Q: The target is a DUF2019 domain-containing protein from Thermogutta sp., with this sequence: MEINDLEKLVQDYRTAALQTGLWNDAENANQAHDRLHKLYKILRTTPEGQEAISRLMADSDPYVRLWAASHSLFWKPDDARKVLEQIAACGGLLGFDAEMVLKEFDAGRLTFDY

The starting binder is this nanobody: QVQLQESGGGLVQPGGSLRLSCAASGRISSDDDMSWFRQAPGKEREFVAVANGRYGSTFYADSVQGRFTVSRDDAKNTVYLQMNSLKPEDTAVYYCAILEKKNVIPIIVYWGQGTQVTVSA

In silico complex, binder last:
Amino acid sequence: MEINDLEKLVQDYRTAALQTGLWNDAENANQAHDRLHKLYKILRTTPEGQEAISRLMADSDPYVRLWAASHSLFWKPDDARKVLEQIAACGGLLGFDAEMVLKEFDAGRLTFDY
Amino acid sequence: QVQLQESGGGLVQPGGSLRLSCAASGRISSDDDMSWFRQAPGKEREFVAVANGRYGSTFYADSVQGRFTVSRDDAKNTVYLQMNSLKPEDTAVYYCAILEKKNVIPIIVYWGQGTQVTVSA
Repeated sequence: MEINDLEKLVQDYRTAALQTGLWNDAENANQAHDRLHKLYKILRTTPEGQEAISRLMADSDPYVRLWAASHSLFWKPDDARKVLEQIAACGGLLGFDAEMVLKEFDAGRLTFDY
Repeated sequence: QVQLQESGGGLVQPGGSLRLSCAASGRISSDDDMSWFRQAPGKEREFVAVANGRYGSTFYADSVQGRFTVSRDDAKNTVYLQMNSLKPEDTAVYYCAILEKKNVIPIIVYWGQGTQVTVSA
């Protein structure tokens, strides 16, 4: 994967993840989710793509952190769990989502293979 | 297409109660989350409460915890919001939303048209 291709994919991933949190416009948020999922499916196939997602667990935007941690559970479970627990502790709808992600992961039901 | 219809809004005095209902028409999964949001004049829409479909658990914004109760009737595809001890700061348009459970992090798929709740002396 070319370095310019990786940088663009990661930036597009970040933008899409952020836009899933803009739920005042459900059509745009749903389209952002579809773009995010497509980009995740590409990035997850290489170690550099996985690492690029995992670096976003430190992002300033809470929706970016939520998605990056949720995806990283499958290759960095200990680090991702800590991030999701921090988000859950902050409360709100985002905290509720993080708690549900951890519940599904612990039950062996979490998947992004759709 | 899923359509959401809210009802039960109105004018109430501080300390009063209202019960909002939101009926969904069309196909929804019992695993989908049913939720309430609100938007006060000049403010952004904010989360109020959610009833999780899969686990049946509920979650509330801090500002309404202990005063509002969300519940659902899956047989009628309906979500309710019981609002007690209402305060002027609860004045807003209340929206219900269905959050689709295609993935673990649900996305808002459908919004209702909203119902006005006004709390004033």

A: All structures and binding outcomes discussed here are computed, not measured.

Q: The starting nanobody, numbered sequentially, is the first baseline. Does mutating its Asp33 to Val and Val50 to Phe reduce binding?

A: Yes, it reduces predicted binding, and the mutant cannot be placed reliably. In the baseline, Val50 in CDR2 rests against the target's Phe96, which Asp33 in CDR1 only grazes. A phenylalanine may crowd that spot, but the two mutations cannot be judged separately.

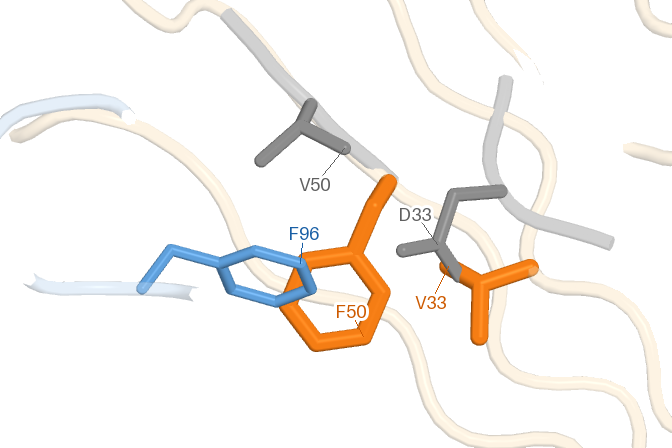
Val50 to Phe and Asp33 to Val near Phe96, with old side chains gray, new ones orange and target residues blue. Dashes in these pictures mark polar contacts in a single prediction; only those that persist from model to model count as bonds in the text.

Q: Is binding diminished in the Val104 to Pro mutant?

A: No, predicted binding is about the same, so the baseline stays. This CDR3 position keeps its contact with the target's Leu110 and trades Val101 and Glu104 for Phe112. One small nonpolar side chain apparently serves about as well as another.

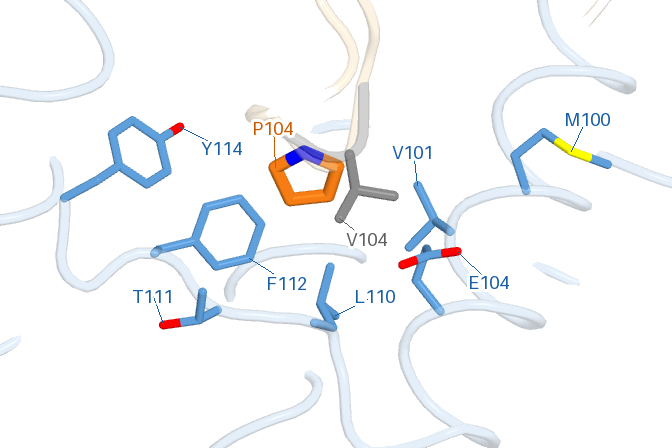
Val104 to Pro among target residues including Val101, Glu104, Leu110 and Phe112.

Q: Can a mutant with Ser57 to Phe, Ile105 to Glu and Ile108 to Trp out-bind the baseline?

A: No, it falls short in the prediction, with no dependable pose. Ser57 and Ile108 make only light contact, but Ile105 in CDR3 nestles against the target's Leu66, Trp67 and Val101. Burying a charge in that hydrophobic patch is probably costly, though the two new rings may also interfere.

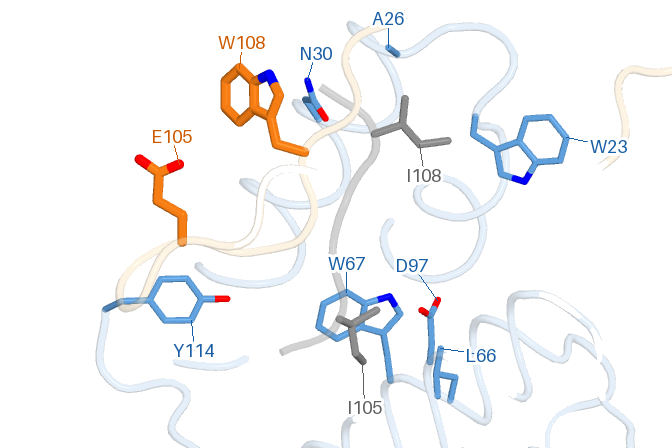
Ile105 to Glu and Ile108 to Trp, overlaid on the baseline pose near the target's Trp23, Leu66 and Trp67.

Q: With Val104 to Leu and Ile105 to Phe, does the binder retain less affinity?

A: No, it retains about the same predicted affinity, and the baseline stands. Phe105 keeps the hydrophobic patch and also reaches the target's Ser70 and Phe112. Leu104, however, holds only the target's Glu104, and framework Phe37 loses the target's Leu93. Gains and losses may cancel.

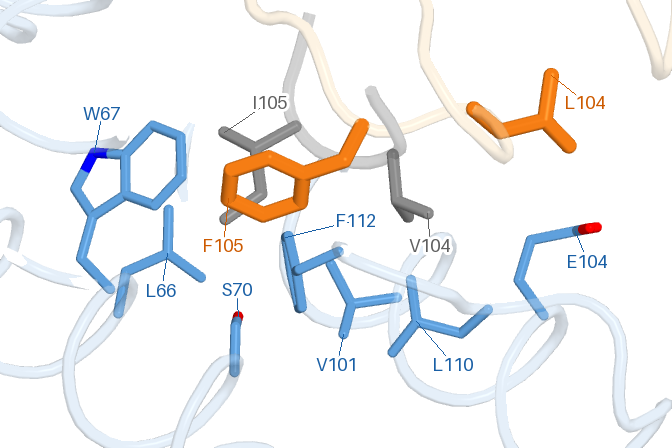
Ile105 to Phe and Val104 to Leu beside the target's Leu66, Trp67, Val101 and Glu104.

Q: Does combining Ser57 to Pro, Val104 to Ile and Ile105 to Phe reduce binding?

A: Yes, predicted binding drops, and no trustworthy complex emerges. Phe105 is tolerated alongside Leu104, so suspicion falls on Ile104 as its neighbour, or on proline distorting CDR2 near the target's Phe96.

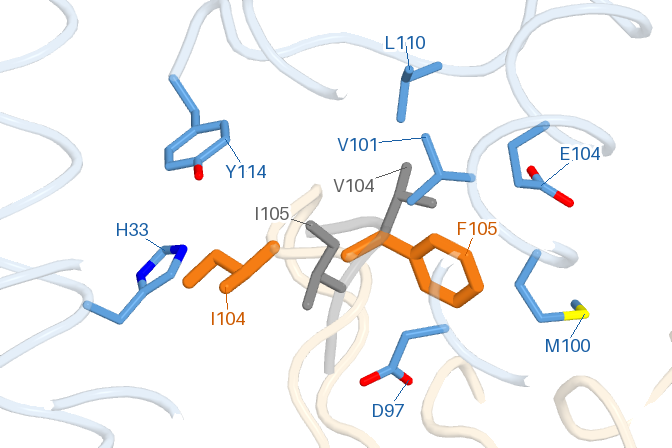
Ile105 to Phe and Val104 to Ile near the target's Met100, Val101 and Leu110.

Q: Is binding diminished by Tyr55 to Asp with Pro106 to Asn?

A: No, predicted binding is enhanced, and this becomes the baseline. Tyr55 in CDR2 lies against the target's Met100, Lys103 and Glu104 and hydrogen-bonds to Glu104 and Arg109. Asp55 exchanges all that for a salt bridge with Lys103. In CDR3, Pro106 only brushes the target's Asp97, whereas Asn106 hydrogen-bonds to it through both side chain and backbone, the latter using an NH that proline lacks. The binder's Lys102 also picks up the target's Asn30 and His33. Either mutation could be responsible.

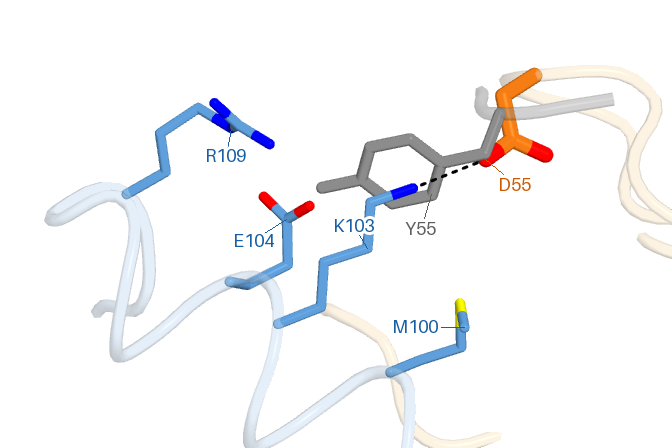
Tyr55 to Asp beside the target's Met100, Lys103, Glu104 and Arg109.

Q: Can a mutant with Arg54 to Gly, Lys102 to Arg and Asn103 to Gly out-bind that baseline?

A: Yes, it can, by a large predicted margin, and all three are kept. The contacts do not explain a gain this size. Position 54 has no lasting contact before or after, and Arg102 repeats the lysine's hydrogen bond to the target's Asn30 and its contact with His33. Gly103 even gives up a hydrogen bond to the target's Thr111 backbone. Glycine may let the loops settle more comfortably.

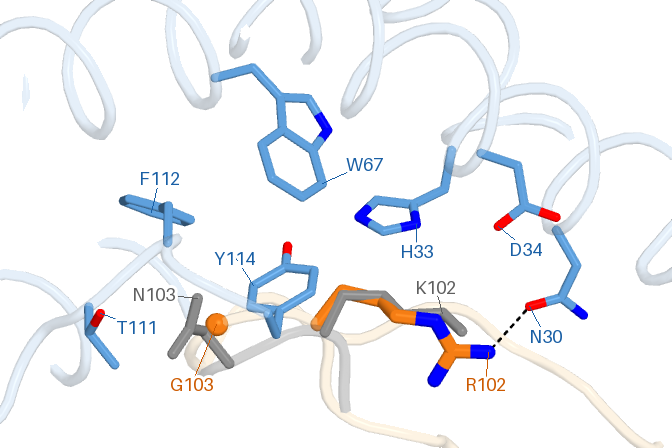
Lys102 to Arg and Asn103 to Gly near the target's Asn30, His33 and Thr111.

Q: Does a mutant with Ser29 to Leu, Arg102 to Leu and Val109 to Asp retain less affinity?

A: Yes, it is predicted to retain less. Leu102 meets the target's Ala29, Asn30 and His33 but cannot hydrogen-bond to Asn30. The binder's Val104 shifts toward the target's Leu66 and Trp67, and Ile105 loses the target's Val101. Neither Leu29 nor Asp109 makes steady contact, so position 102 is the likeliest cause.

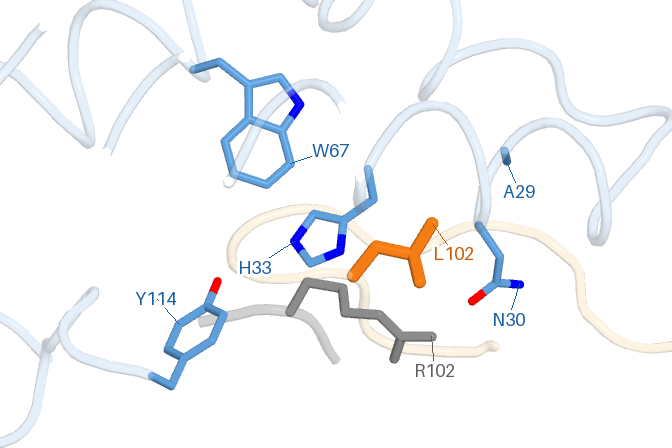
Arg102 to Leu beside the target's Ala29, Asn30 and His33.

Q: Do Ile107 to Ser and Ile108 to Tyr reduce binding?

A: Yes, they reduce predicted binding sharply. These CDR3 isoleucines cover the target's Thr20, Ala29, Asn30 and Trp23. In the mutant the pose shifts: the Ser107 backbone hydrogen-bonds to the target's His33, and Tyr108 to its Asp34, while the binder's Arg102 loses its bond to Asn30. The new polar links seem a poor exchange for the nonpolar fit.

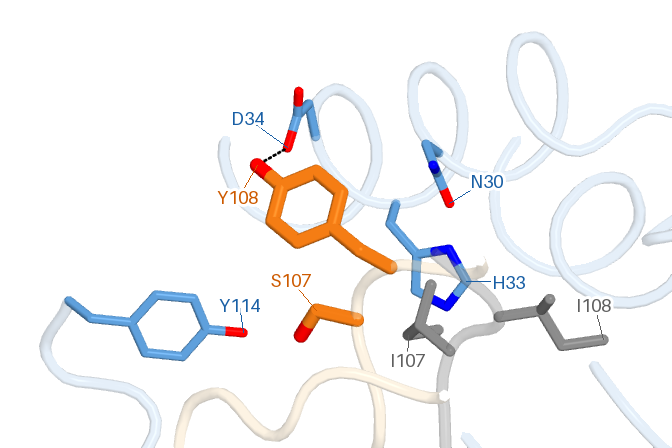
Ile107 to Ser and Ile108 to Tyr near the target's Asn30, His33 and Asp34, with the baseline binder overlaid on the new pose.

Q: Is binding diminished in the mutant with Asp55 to Thr and Phe59 to Met?

A: Yes, it is greatly diminished in the prediction. Neutral Thr55 forfeits the salt bridge with the target's Lys103 and merely skims Met100. Met59, also in CDR2, still reaches the target's Phe96 but moves from Gly92 to Gly95, and may cover this surface less well than a flat ring. Both losses could matter.

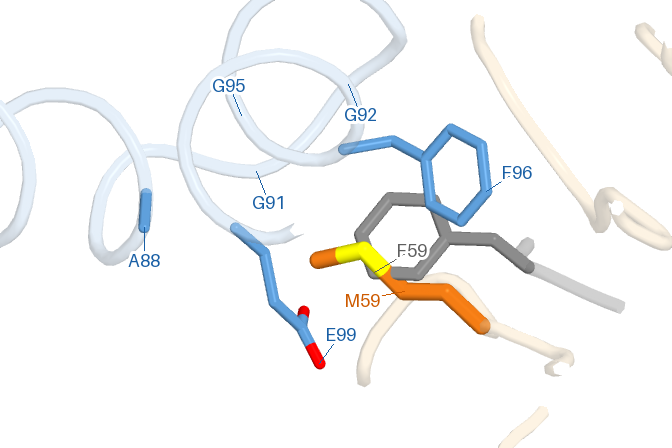
Phe59 to Met near the target's Gly92, Gly95 and Phe96.

Q: Can the Arg102 to Tyr mutant out-bind the baseline?

A: Yes, it can, according to the prediction, and it becomes the baseline. Tyr102 preserves the hydrogen bond to the target's Asn30 and the contact with His33, and adds Tyr114. As this is the only mutation, it earns the credit, probably because it offers both a ring for aromatic neighbours and a hydrogen-bonding group.

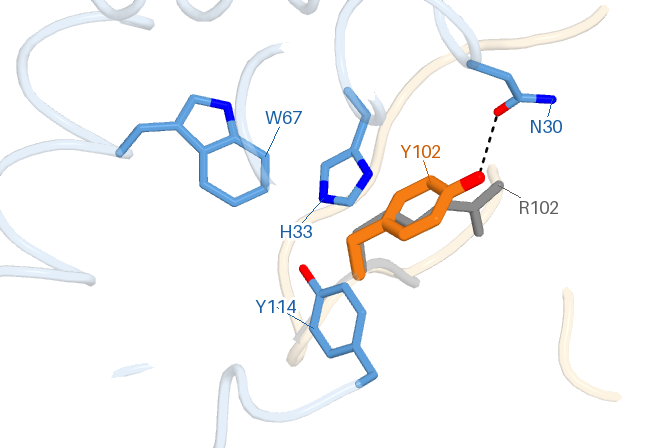
Arg102 to Tyr beside the target's Asn30, His33, Trp67 and Tyr114.

Q: With Phe59 to Asp, Gly103 to Asp and Ile107 to Val, does the binder retain less affinity?

A: Yes, far less is predicted, and the pose becomes uncertain. The mutations remove the ring lying against the target's Phe96, introduce a charge near its Phe112 and Tyr114, and shorten a side chain touching its Thr20, Ala29, His33 and Trp67. Any of these could hurt.

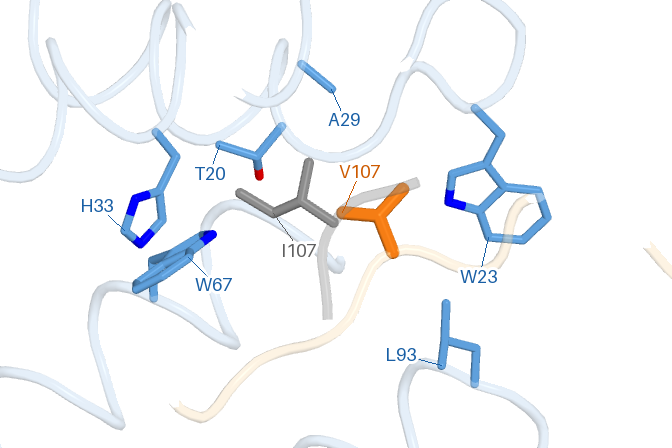
Ile107 to Val among target residues including Thr20, Ala29, His33 and Trp67.

Q: Do Asn52 to Lys, Leu99 to Ile, Gly103 to Glu and Val109 to Phe together reduce binding?

A: Yes, predicted binding falls steeply, with no reliable placement. Of the four, only Leu99 in CDR3 has a firm contact, with the target's Leu93. The other three sit at the fringe of the interface and all grow larger, so crowding is possible, but no single cause can be identified.

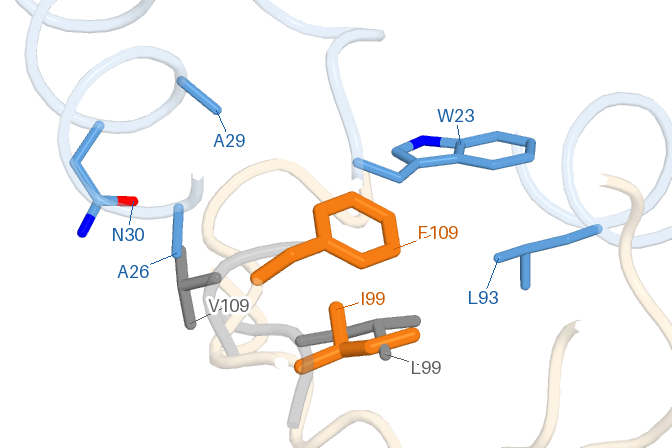
Val109 to Phe and Leu99 to Ile near the target's Ala26, Asn30 and Leu93.

Q: Is binding diminished with Ser57 to Thr, Glu100 to Lys, Val104 to Ala and Val109 to Asp?

A: No, predicted binding is enhanced, and all four enter the baseline. Ala104 keeps the valine's contacts with the target's Met100 and Val101, while Thr57 and Asp109 touch the target only lightly. Lys100 gives up the glutamate's hydrogen bond to the target's Asn30, but the binder's Ile108 backbone now bonds to that residue, and Ile107 leans against it. CDR3 may be seated better, though which mutation does this is unclear.

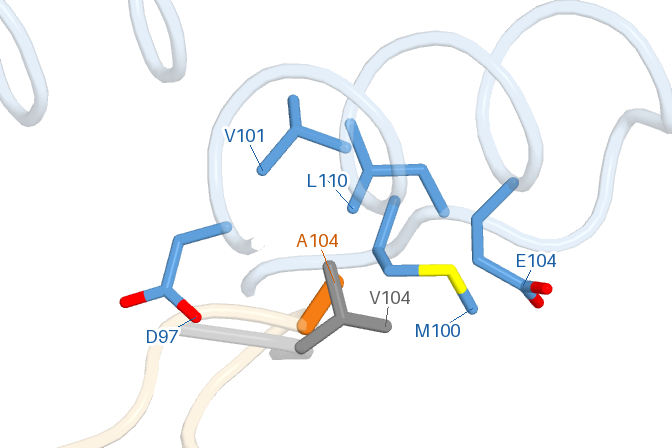
Val104 to Ala beside target residues including Met100 and Val101.

Q: Can a mutant with Val50 to Tyr, Asn52 to Ile, Phe59 to Asn and Ile105 to Arg out-bind the baseline?

A: No, it is predicted to fall far short, and no convincing complex forms. The three CDR2 mutations remodel the surface facing the target's Phe96, while Arg105 brings a charge to its Leu66, Trp67 and Val101. Two hydrophobic anchors are probably disrupted at once.

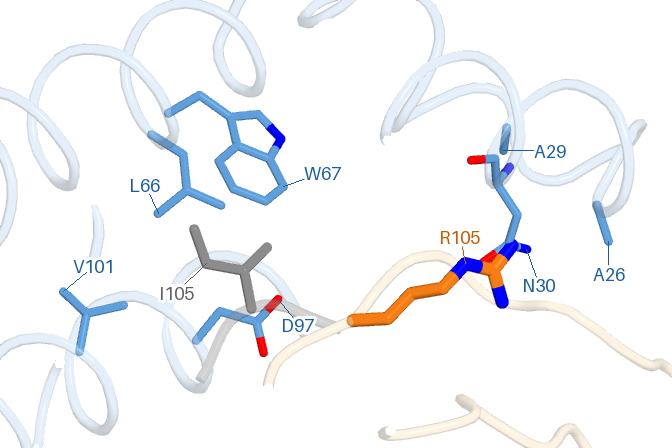
Ile105 to Arg, overlaid on the baseline pose near the target's Leu66, Trp67 and Val101.

Q: Does the mutant with Gly103 to Leu and Ile105 to Asn retain less affinity?

A: Yes, it retains much less predicted affinity and lacks a credible pose. Asparagine is neutral, yet like glutamate and arginine it is polar, which likely suits the target's Leu66, Trp67 and Val101 poorly. Leu103 also adds bulk near the target's Thr111 and Phe112, so the blame may be shared.

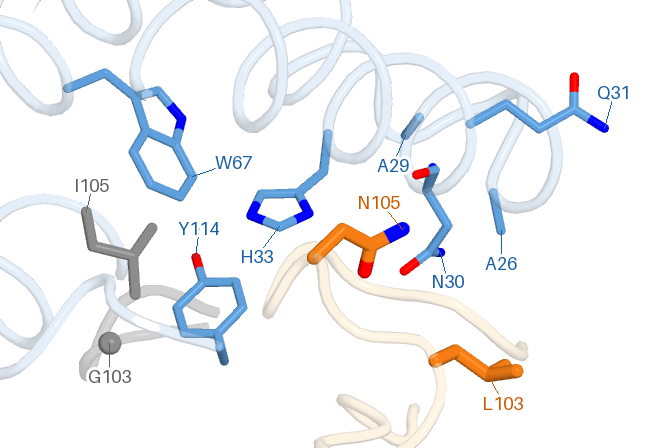
Ile105 to Asn and Gly103 to Leu, overlaid on the baseline pose near the target's His33, Trp67 and Tyr114.

Q: Do Asn52 to Thr, Tyr102 to Ile and Gly103 to Glu reduce binding?

A: Yes, the predicted reduction is large. Thr52 gains firmer contact with the target's Phe96, and Glu103 with its Thr111 and Phe112. But Ile102 keeps only His33, losing Tyr114 and the hydrogen bond to Asn30. The binder's Asp55 salt bridge and Ile108 backbone bond vanish too. The added contacts apparently cannot replace these links.

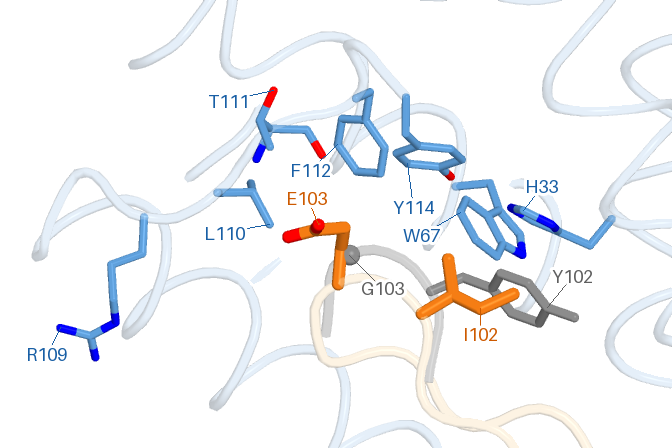
Gly103 to Glu and Tyr102 to Ile near the target's His33, Thr111, Phe112 and Tyr114.

Q: Is binding diminished in the Tyr102 to Val mutant?

A: Yes, predicted binding is diminished. Val102 still touches the target's His33 and Tyr114 and adds Trp67, but has no group to hydrogen-bond with Asn30. This single mutation, echoing the leucine and isoleucine mutants, suggests that nonpolar contact alone is not enough here.

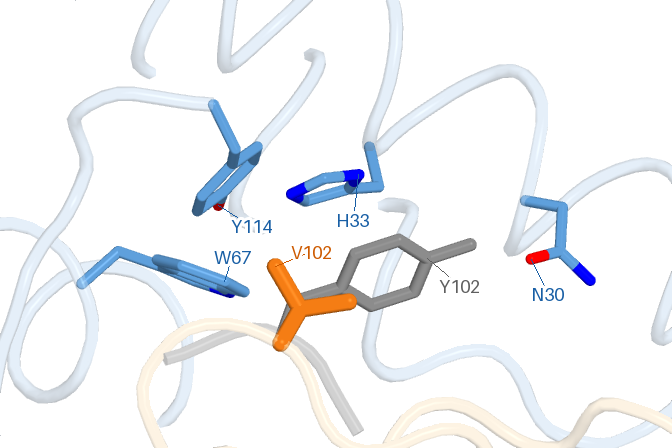
Tyr102 to Val beside the target's Asn30, His33, Trp67 and Tyr114.

Q: Can a mutant with Asn52 to Asp, Lys100 to Pro, Ala104 to Pro and Ile107 to Val out-bind the baseline?

A: No, it falls far short in the prediction, with no settled pose. Pro104 is tolerated in the starting design, but two new prolines may bend CDR3 out of shape. Val107 offers less surface to the target's Thr20, Ala29, Asn30 and His33, and Asp52 puts a charge near its Phe96. The effects cannot be separated.

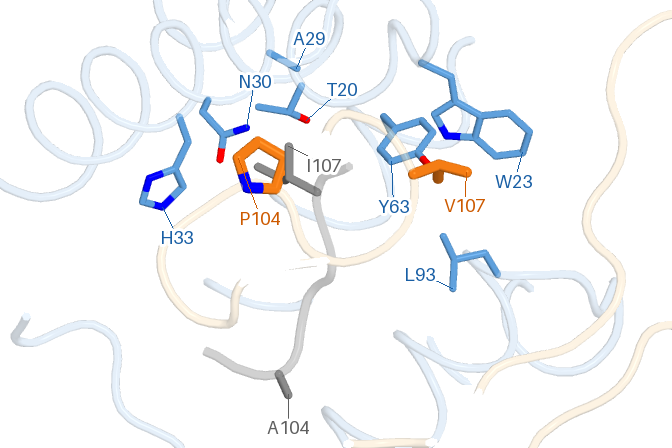
Ile107 to Val and Ala104 to Pro, overlaid on the baseline pose near the target's Thr20, Ala29, Asn30 and His33.

Q: Which design comes out best overall?

A: The baseline that takes in Thr57, Lys100, Ala104 and Asp109 and carries forward Gly54, Asp55, Tyr102, Gly103 and Asn106. It has a confidently modelled interface and is predicted to bind far better than the start. Its sequence is: QVQLQESGGGLVQPGGSLRLSCAASGRISSDDDMSWFRQAPGKEREFVAVANGGDGTTFYADSVQGRFTVSRDDAKNTVYLQMNSLKPEDTAVYYCAILKKYGAINIIDYWGQGTQVTVSA

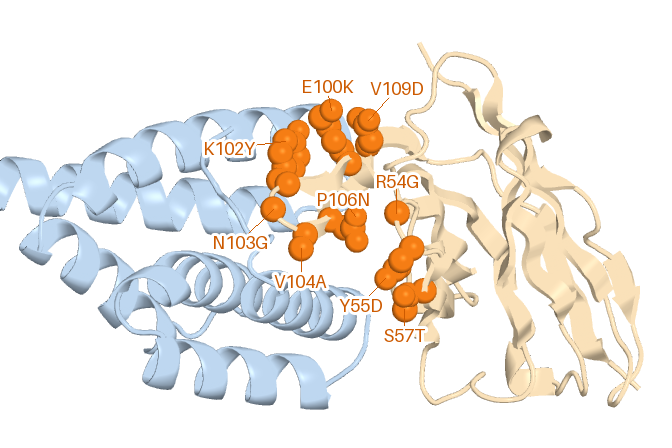
The final complex, with the target pale blue, the binder pale orange and side chains that differ from the start as orange spheres.

Q: What does this target want from a binder?

A: The predictions favor hydrophobic anchors, led by CDR3. Position 105 needs a sizeable nonpolar side chain, isoleucine or possibly phenylalanine, against the target's Leu66, Trp67 and Val101, and a small one suffices at 104. The binder's Ile107 and Ile108 cover the target's Thr20, Trp23, Ala26 and Ala29. Its Val50 and Phe59 meet the target's Phe96, while Leu99 and framework Phe47 meet Leu93, and framework Phe37 and Trp111 meet Trp23.

They also favor a few well-placed polar links: binder Asp55 to target Lys103, Asn106 to Asp97, and both Tyr102 and the Ile108 backbone to Asn30. Tyrosine does best at 102, apparently by pairing that bond with aromatic contact.

They disfavor aliphatic residues at 102, polar ones at 105, an aromatic at 50, replacing Phe59 or Ile107, and enlarging Gly103. Apart from position 102, these warnings rest on combined mutations and are less certain.